# Fitting a helical minibinder to an Akkermansia four-helix bundle

A protein surface that mixes hydrophobic and acidic side chains poses a double problem: a partner must bury nonpolar groups without stranding charges away from water. The helical site considered here, on a four-helix bundle protein from Akkermansia, is such a surface. All structures are modelled, and each verdict rests on a predicted interface score, not on measured affinity.

Target sequence: MSRDARTTDQMVQAARSGKQNIAEGSMASVTSRETEIKLTNVARASLEELLLDYEDYLRTRNLRLWEKDSPESLFMRKASRRYEHSEWFLNLALSRNDEVFANMAVCLIHQAGFLLKKQLDVL

Starting binder: KKERKKERKKEREKEIRWELLKIVFILIRKLIKALLNGDPQAIRKILGLLRKKPQLVVDIVKDEEQ

Modelled complex:
């Protein structure tokens, strides 16, 4: 009971003191960047979980997982960049079997992870 | 009998997960587009939807049990 109330007050006072101790220009820039890095890393973790889900689908059904640098994976990365419209890309994936669909998703997840990593490099 | 029911529930969960993965495919493509366009608001919105994937599976399973 009293510990929770004391902890809350300490957190409020620490936040106010931290703000005052940091230069205005540096604090604004640092806080925004740290927030973007945290959100991007959570997003990369979510994509990794999705990657495992798609790979698990392929594995449990004895379907082939395309290698990252395979001709199929390279073609899909090229196609993804050329055809930015999501409906076209979705229609293509739905016209294929489940093995191709899951592998297309794996390729897209890798592409998304690469782009998120580049975003972190700019930050 | 009991094992058969357990196997049917497990297979049902795999089918639900696969349907969710098909929906997530759309979200992943939209995320790539937002990243290429440099649209921070779209990026945050799509990432929020992707994080909700586990909750969607739980909600679907709860509905089937009722």
């Amino acid at each position: 009971m009293s510990r929770d109330a004391r902890t809350t007050d300490q957190m409020v006072q620490a936040a106010r003191s931290g703000k005052q101790n940091i230069a205005e220009g540096s604090m604004a820039s640092v806080t925004s960047r740290e927030t973007e890095i945290k959100l991007t890393n959570v997003a990369r973790a979510s994509l990794e979980e999705l990657l495992l889900d798609y790979e698990d689908y392929l594995r449990t059904r004895n379907l082939r997982l395309w290698e990252k640098d395979s001709p199929e994976s390279l073609f899909m990365r090229k196609a993804s960049r050329r055809y930015e419209h999501s409906e076209w890309f979705l229609n293509l994936a739905l016209s294929r079997n489940d093995e191709v669909f899951a592998n297309m998703a794996v390729c897209l997840i890798h592409q998304a992870g690469f782009l998120l990593k580049k975003q972190l490099d700019v930050l | 009998k009991k094992e058969r029911k357990k196997e049917r529930k497990k297979e049902r969960e795999k089918e639900i997960r696969w349907e969710l993965l098909k929906i997530v495919f759309i979200l992943i493509r939209k995320l790539i587009k937002a990243l290429l366009n440099g649209d921070p608001q779209a990026i945050r919105k799509i990432l929020g939807l992707l994080r909700k994937k586990p909750q969607l599976v739980v909600d679907i399973v709860k509905d089937e049990e009722q």

Each mutant is built from, and compared with, the incumbent, the best design so far. Changes are always in the binder, and target residues are identified as such.

## 1. Positions 25, 47 and 50

Changing F to L at position 25, L to I at 47 and L to A at 50 is expected to reduce affinity. F25 originally sits among target F89, F101 and L108, while binder L47 touches target A43. The mutant cannot be placed reliably, so contacts offer no explanation.

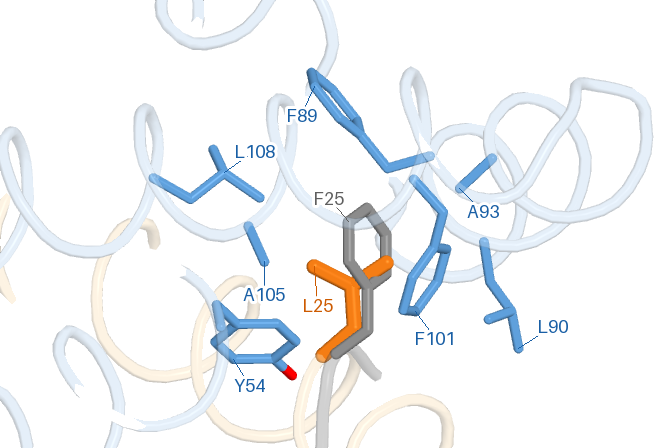
F to L at position 25, with the old side chain gray, the new orange, and target residues including F89 and F101 blue. In every panel, a dashed line is a polar contact in that particular model; the description keeps to bonds found in a majority of the models.

## 2. Positions 25, 30 and 35

With F to W at position 25, K to E at 30 and L to W at 35, computed binding falls sharply. L35 had rested on target L115 and L116, and K30 had no stable partner. The tryptophans may crowd the interface, but no dependable pose confirms this.

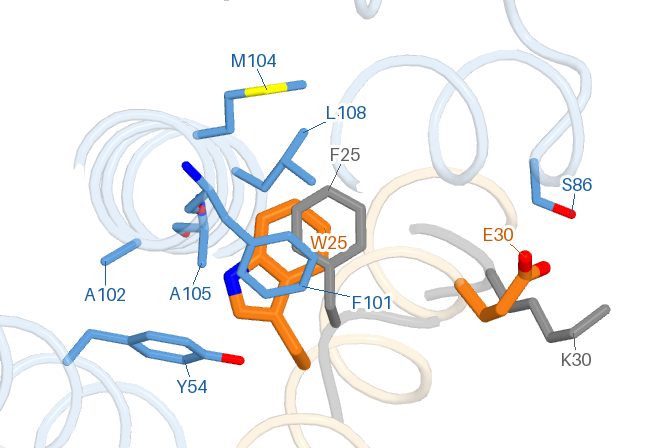
F to W at position 25 and K to E at 30, overlaid on the earlier pose, with target Y54 and F101.

## 3. Positions 29, 54 and 62

Together, R to L at position 29, P to R at 54 and K to A at 62 are expected to enhance affinity, and all are kept. L29 gives up arginine's hydrogen bonds around target S80 and packs against target H85, F89 and L108. R54 adds salt bridges to target E49 and D53, while position 62 stays unengaged. Either new chemical match could explain the gain.

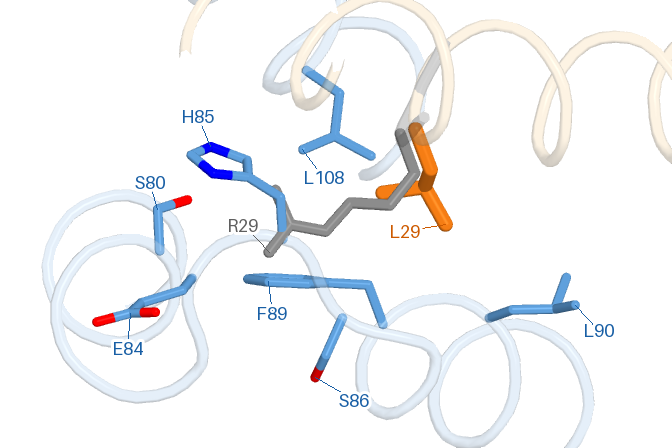
R to L at position 29, near target H85, F89 and L108.

## 4. Positions 28, 44 and 54

The mutant with I to V at position 28, R to K at 44 and R to L at 54 is far inferior by the score. V28 still meets target L108 and I109, but the binder shifts and loses salt bridges to target E36, E49 and D53, a plausible cause.

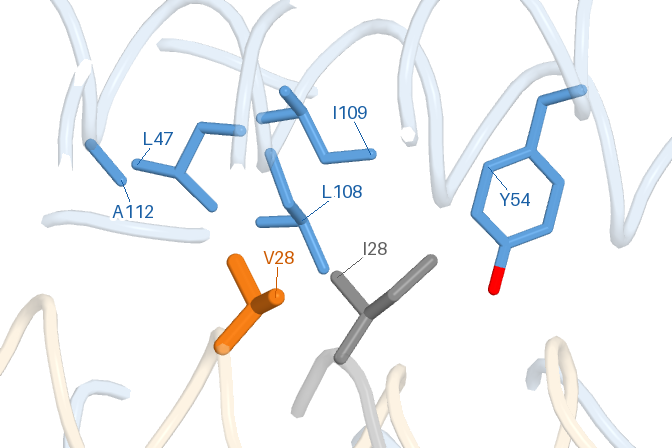
I to V at position 28, beside target L108 and I109.

## 5. Positions 57 and 61

Computed binding goes up with V to I at position 57 and V to K at 61, making this mutant the incumbent. Neither valine had a lasting target contact. I57 now grazes target D53 and K61 pairs with target D56, probably extending the charge match along the acidic helix.

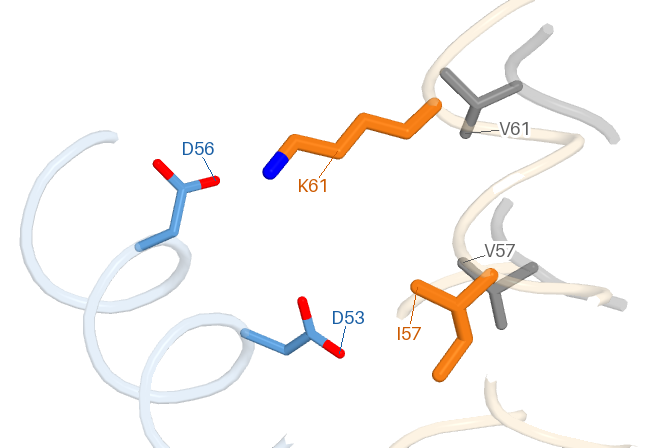
V to K at position 61 and V to I at 57, with target D53 and D56.

## 6. Position 25

Alone, F to L at position 25 lowers computed binding. Leucine retains target F101 and A105 but no longer reaches target F89, L90, A93, M104 or L108. In this pose, it apparently underfills the hydrophobic pocket.

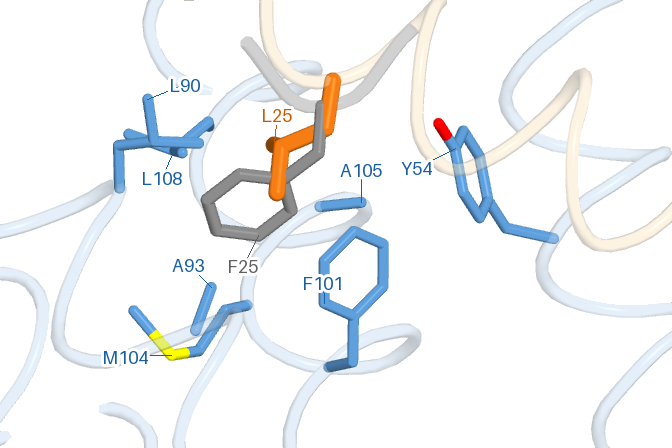
F to L at position 25, among target F101, M104 and A105.

## 7. Position 25

F to N at position 25 leaves predicted affinity about level. The binder adopts a different pose, with the small, polar asparagine touching only target F101. The contacts do not explain this tolerance, which cautions against calling phenylalanine indispensable. The incumbent stands.

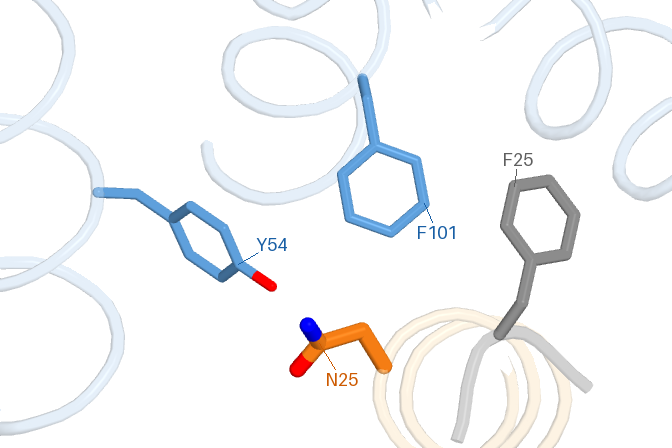
F to N at position 25 near target Y54 and F101, with the old binder overlaid on the new pose.

## 8. Positions 25 and 54

Pairing F to V at position 25 with R to Y at 54 is inferior by the score. In a shifted pose, valine reaches less of the pocket, and tyrosine offers a hydrogen bond to target E49 in place of arginine's salt bridges. Either loss may matter.

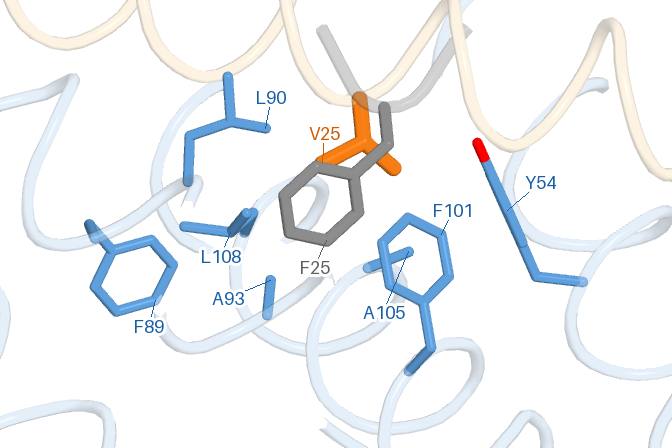
F to V at position 25, near target Y54, F101 and A105.

## 9. Position 28

I to V at position 28 scarcely alters computed binding and is not retained. Valine, a carbon smaller, still contacts target L108 and I109. This suggests that mutant 4 suffers mainly from its arginine replacements.

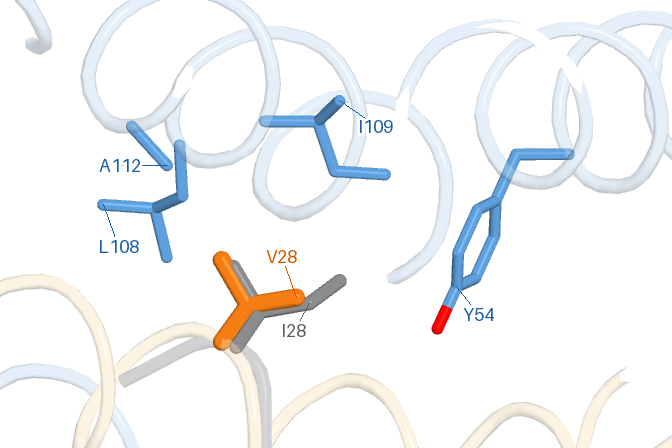
I to V at position 28, with target L108, I109 and A112.

## 10. Positions 25 and 26

F to W at position 25 with I to Y at 26 is expected to reduce affinity. Tryptophan keeps the pocket contacts and adds a hydrogen bond to the target F101 backbone, while Y26 stays on target L90. However, the binder moves and its L29 leaves target L90, perhaps displaced by the added bulk.

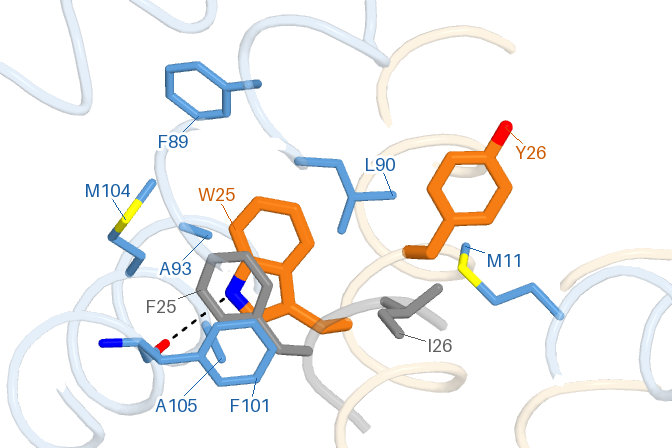
F to W at position 25 and I to Y at 26, near target L90 and F101.

## 11. Positions 43 and 50

Computed binding drops steeply with I to M at position 43 and L to K at 50. Methionine preserves contact with target L39, but lysine abandons the packing against target L50 and only brushes target S46. The pose shifts, separating binder R54 from target E49. A charge may be poorly suited to this nonpolar contact.

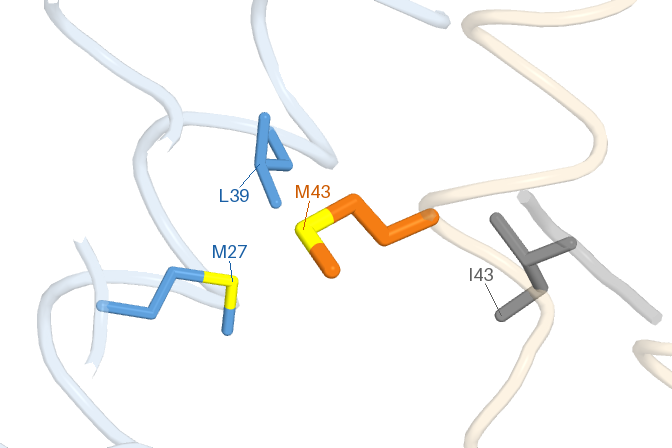
I to M at position 43 near target M27 and L39, with the old binder overlaid on the new pose.

## 12. Position 21

L to I at position 21 is inferior by the score. Leucine lies against target Y54 and makes a backbone hydrogen bond to it, whereas isoleucine meets target F101 instead. Binder W18 also loses target Y57 and D98. Since the side chains are isomers, shape seems responsible.

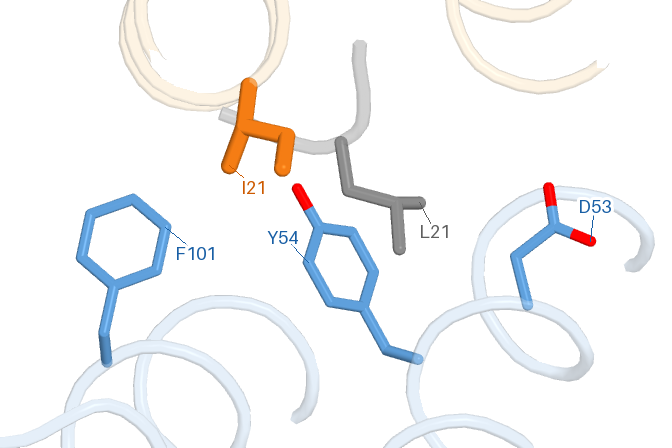
L to I at position 21, near target Y54 and F101.

## 13. Positions 22 and 32

Changing K to E at position 22 and I to F at 32 sends computed binding down. E22 still touches target F101, despite the reversed charge. F32 leaves target H85 and A112 and reaches target S80, R81, Q111 and L115 as the binder moves, so broader contact need not mean better fit.

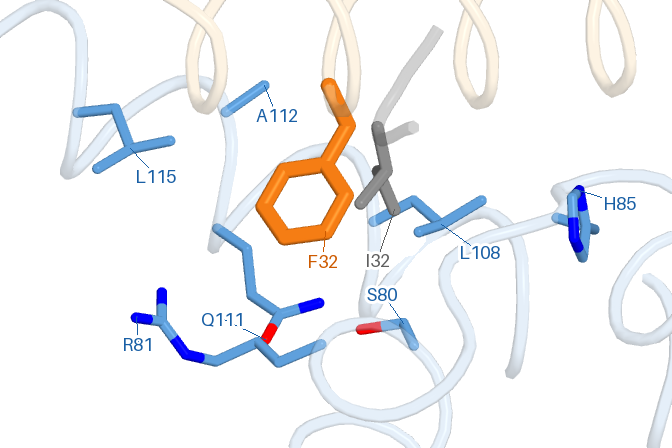
I to F at position 32, among target R81, L108 and L115.

## 14. Positions 14, 22 and 54

K to R at position 14, K to A at 22 and R to T at 54 are expected to reduce affinity greatly. In the shifted pose, position 14 loses a faint contact with target R61, and A22 leaves target F101. Threonine stays beside target E49 but cannot form salt bridges, and new ones elsewhere apparently fail to compensate.

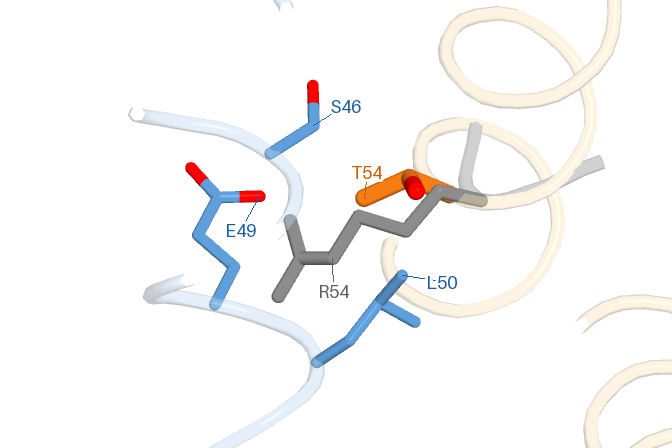
R to T at position 54 near target S46 and E49, with the old binder overlaid on the new pose.

## 15. Positions 21 and 44

The score ranks L to E at position 21 with R to Y at 44 as inferior. Glutamate hydrogen-bonds to target Y54 but no longer packs against it, while Y44 keeps target L39. The binder shifts and its W18 again loses target Y57 and D98, echoing mutant 12.

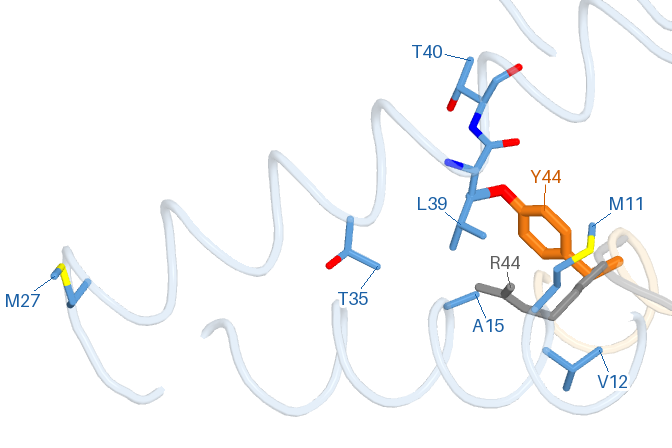
R to Y at position 44, near target A15, M27 and L39.

## 16. Positions 26, 44 and 58

Computed binding holds roughly steady with I to P at position 26, R to A at 44 and V to S at 58, so none is kept. P26 still touches target L90, A44 releases target M27 and L39, and position 58 remains unengaged. Proline usually strains helices, and the pose does shift; the contacts leave the tolerance unexplained.

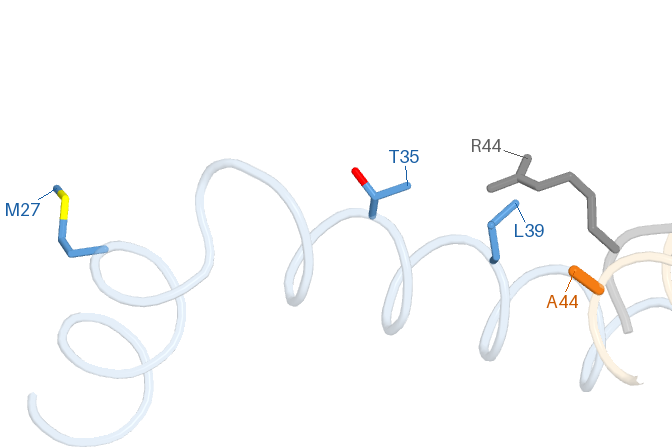
R to A at position 44, near target M27 and L39.

## 17. Position 21

L to K at position 21 is expected to reduce affinity. Lysine preserves leucine's interactions with target Y54, but binder F25 loses its backbone hydrogen bond there and its contact with target F89. The cost may lie in disturbed neighbours.

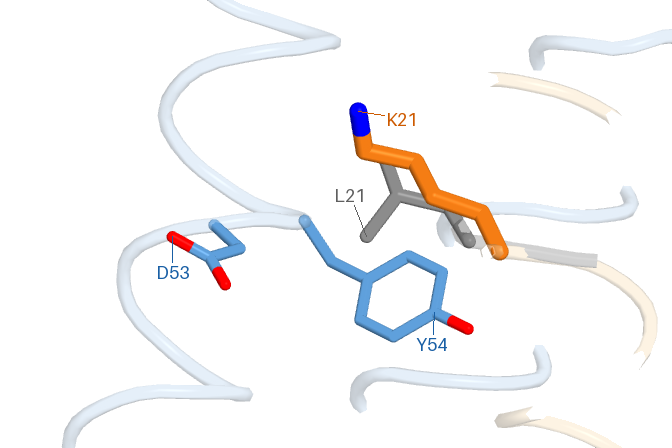
L to K at position 21, beside target D53 and Y54.

## 18. Position 47

L to V at position 47 is superior by the score and is retained. Valine keeps target L39 and A43, while binder L31 gains target L47 and binder R51 gains target V42. Contacts with target F89 and A112 lapse, but the shorter side chain may let the helices settle more closely.

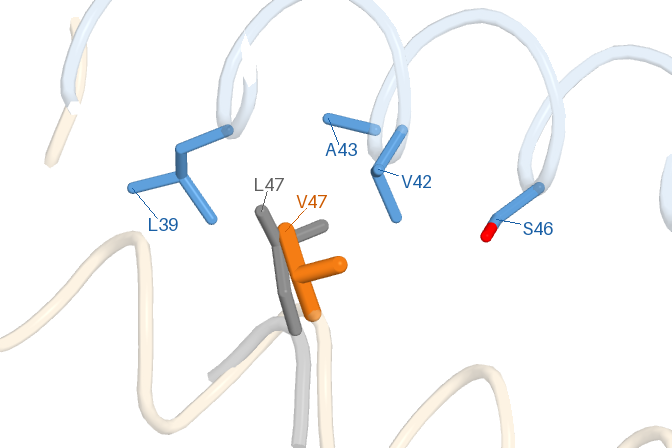
L to V at position 47, near target L39, V42 and A43.

## The resulting design and its lessons

The best design is mutant 18, far superior to the start by the score, with a confidently predicted interface. Its accumulated changes give it L29, V47, R54, I57, K61 and A62.

Final binder: KKERKKERKKEREKEIRWELLKIVFILILKLIKALLNGDPQAIRKIVGLLRKKRQLIVDIKADEEQ

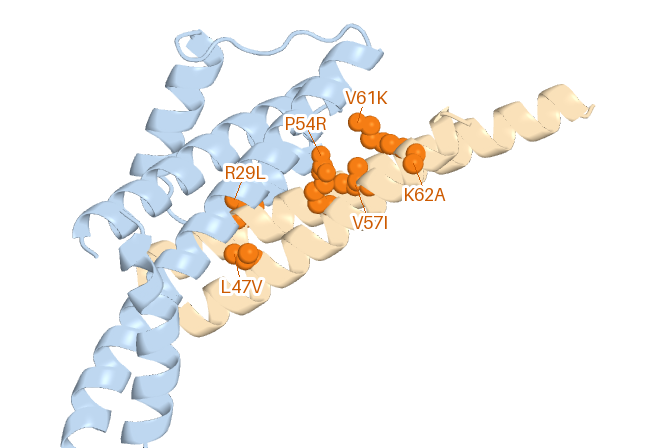
The final complex, target pale blue and binder pale orange, with side chains that differ from the start as orange spheres.

The predictions favor a first binder helix with a hydrophobic face: W18 against target Y57 and F101, L21 on target Y54, F25 in the pocket around target A105, and aliphatic residues at 28, 29, 32 and 35 along target L108 to L116. On the second helix they favor compact valine at 47, leucine at 50 and positive charge toward the target's acids, notably R54 beside target D53. Support for L29, R54 and K61 comes only from combined changes, and the K61 salt bridge is absent from the final model.

The predictions disfavor replacing binder L21, and putting leucine at 25, although asparagine is tolerated there in another pose. Combinations that remove the charge at 54, introduce one at 50 or add aromatic bulk to the first helix are likewise expected to reduce affinity.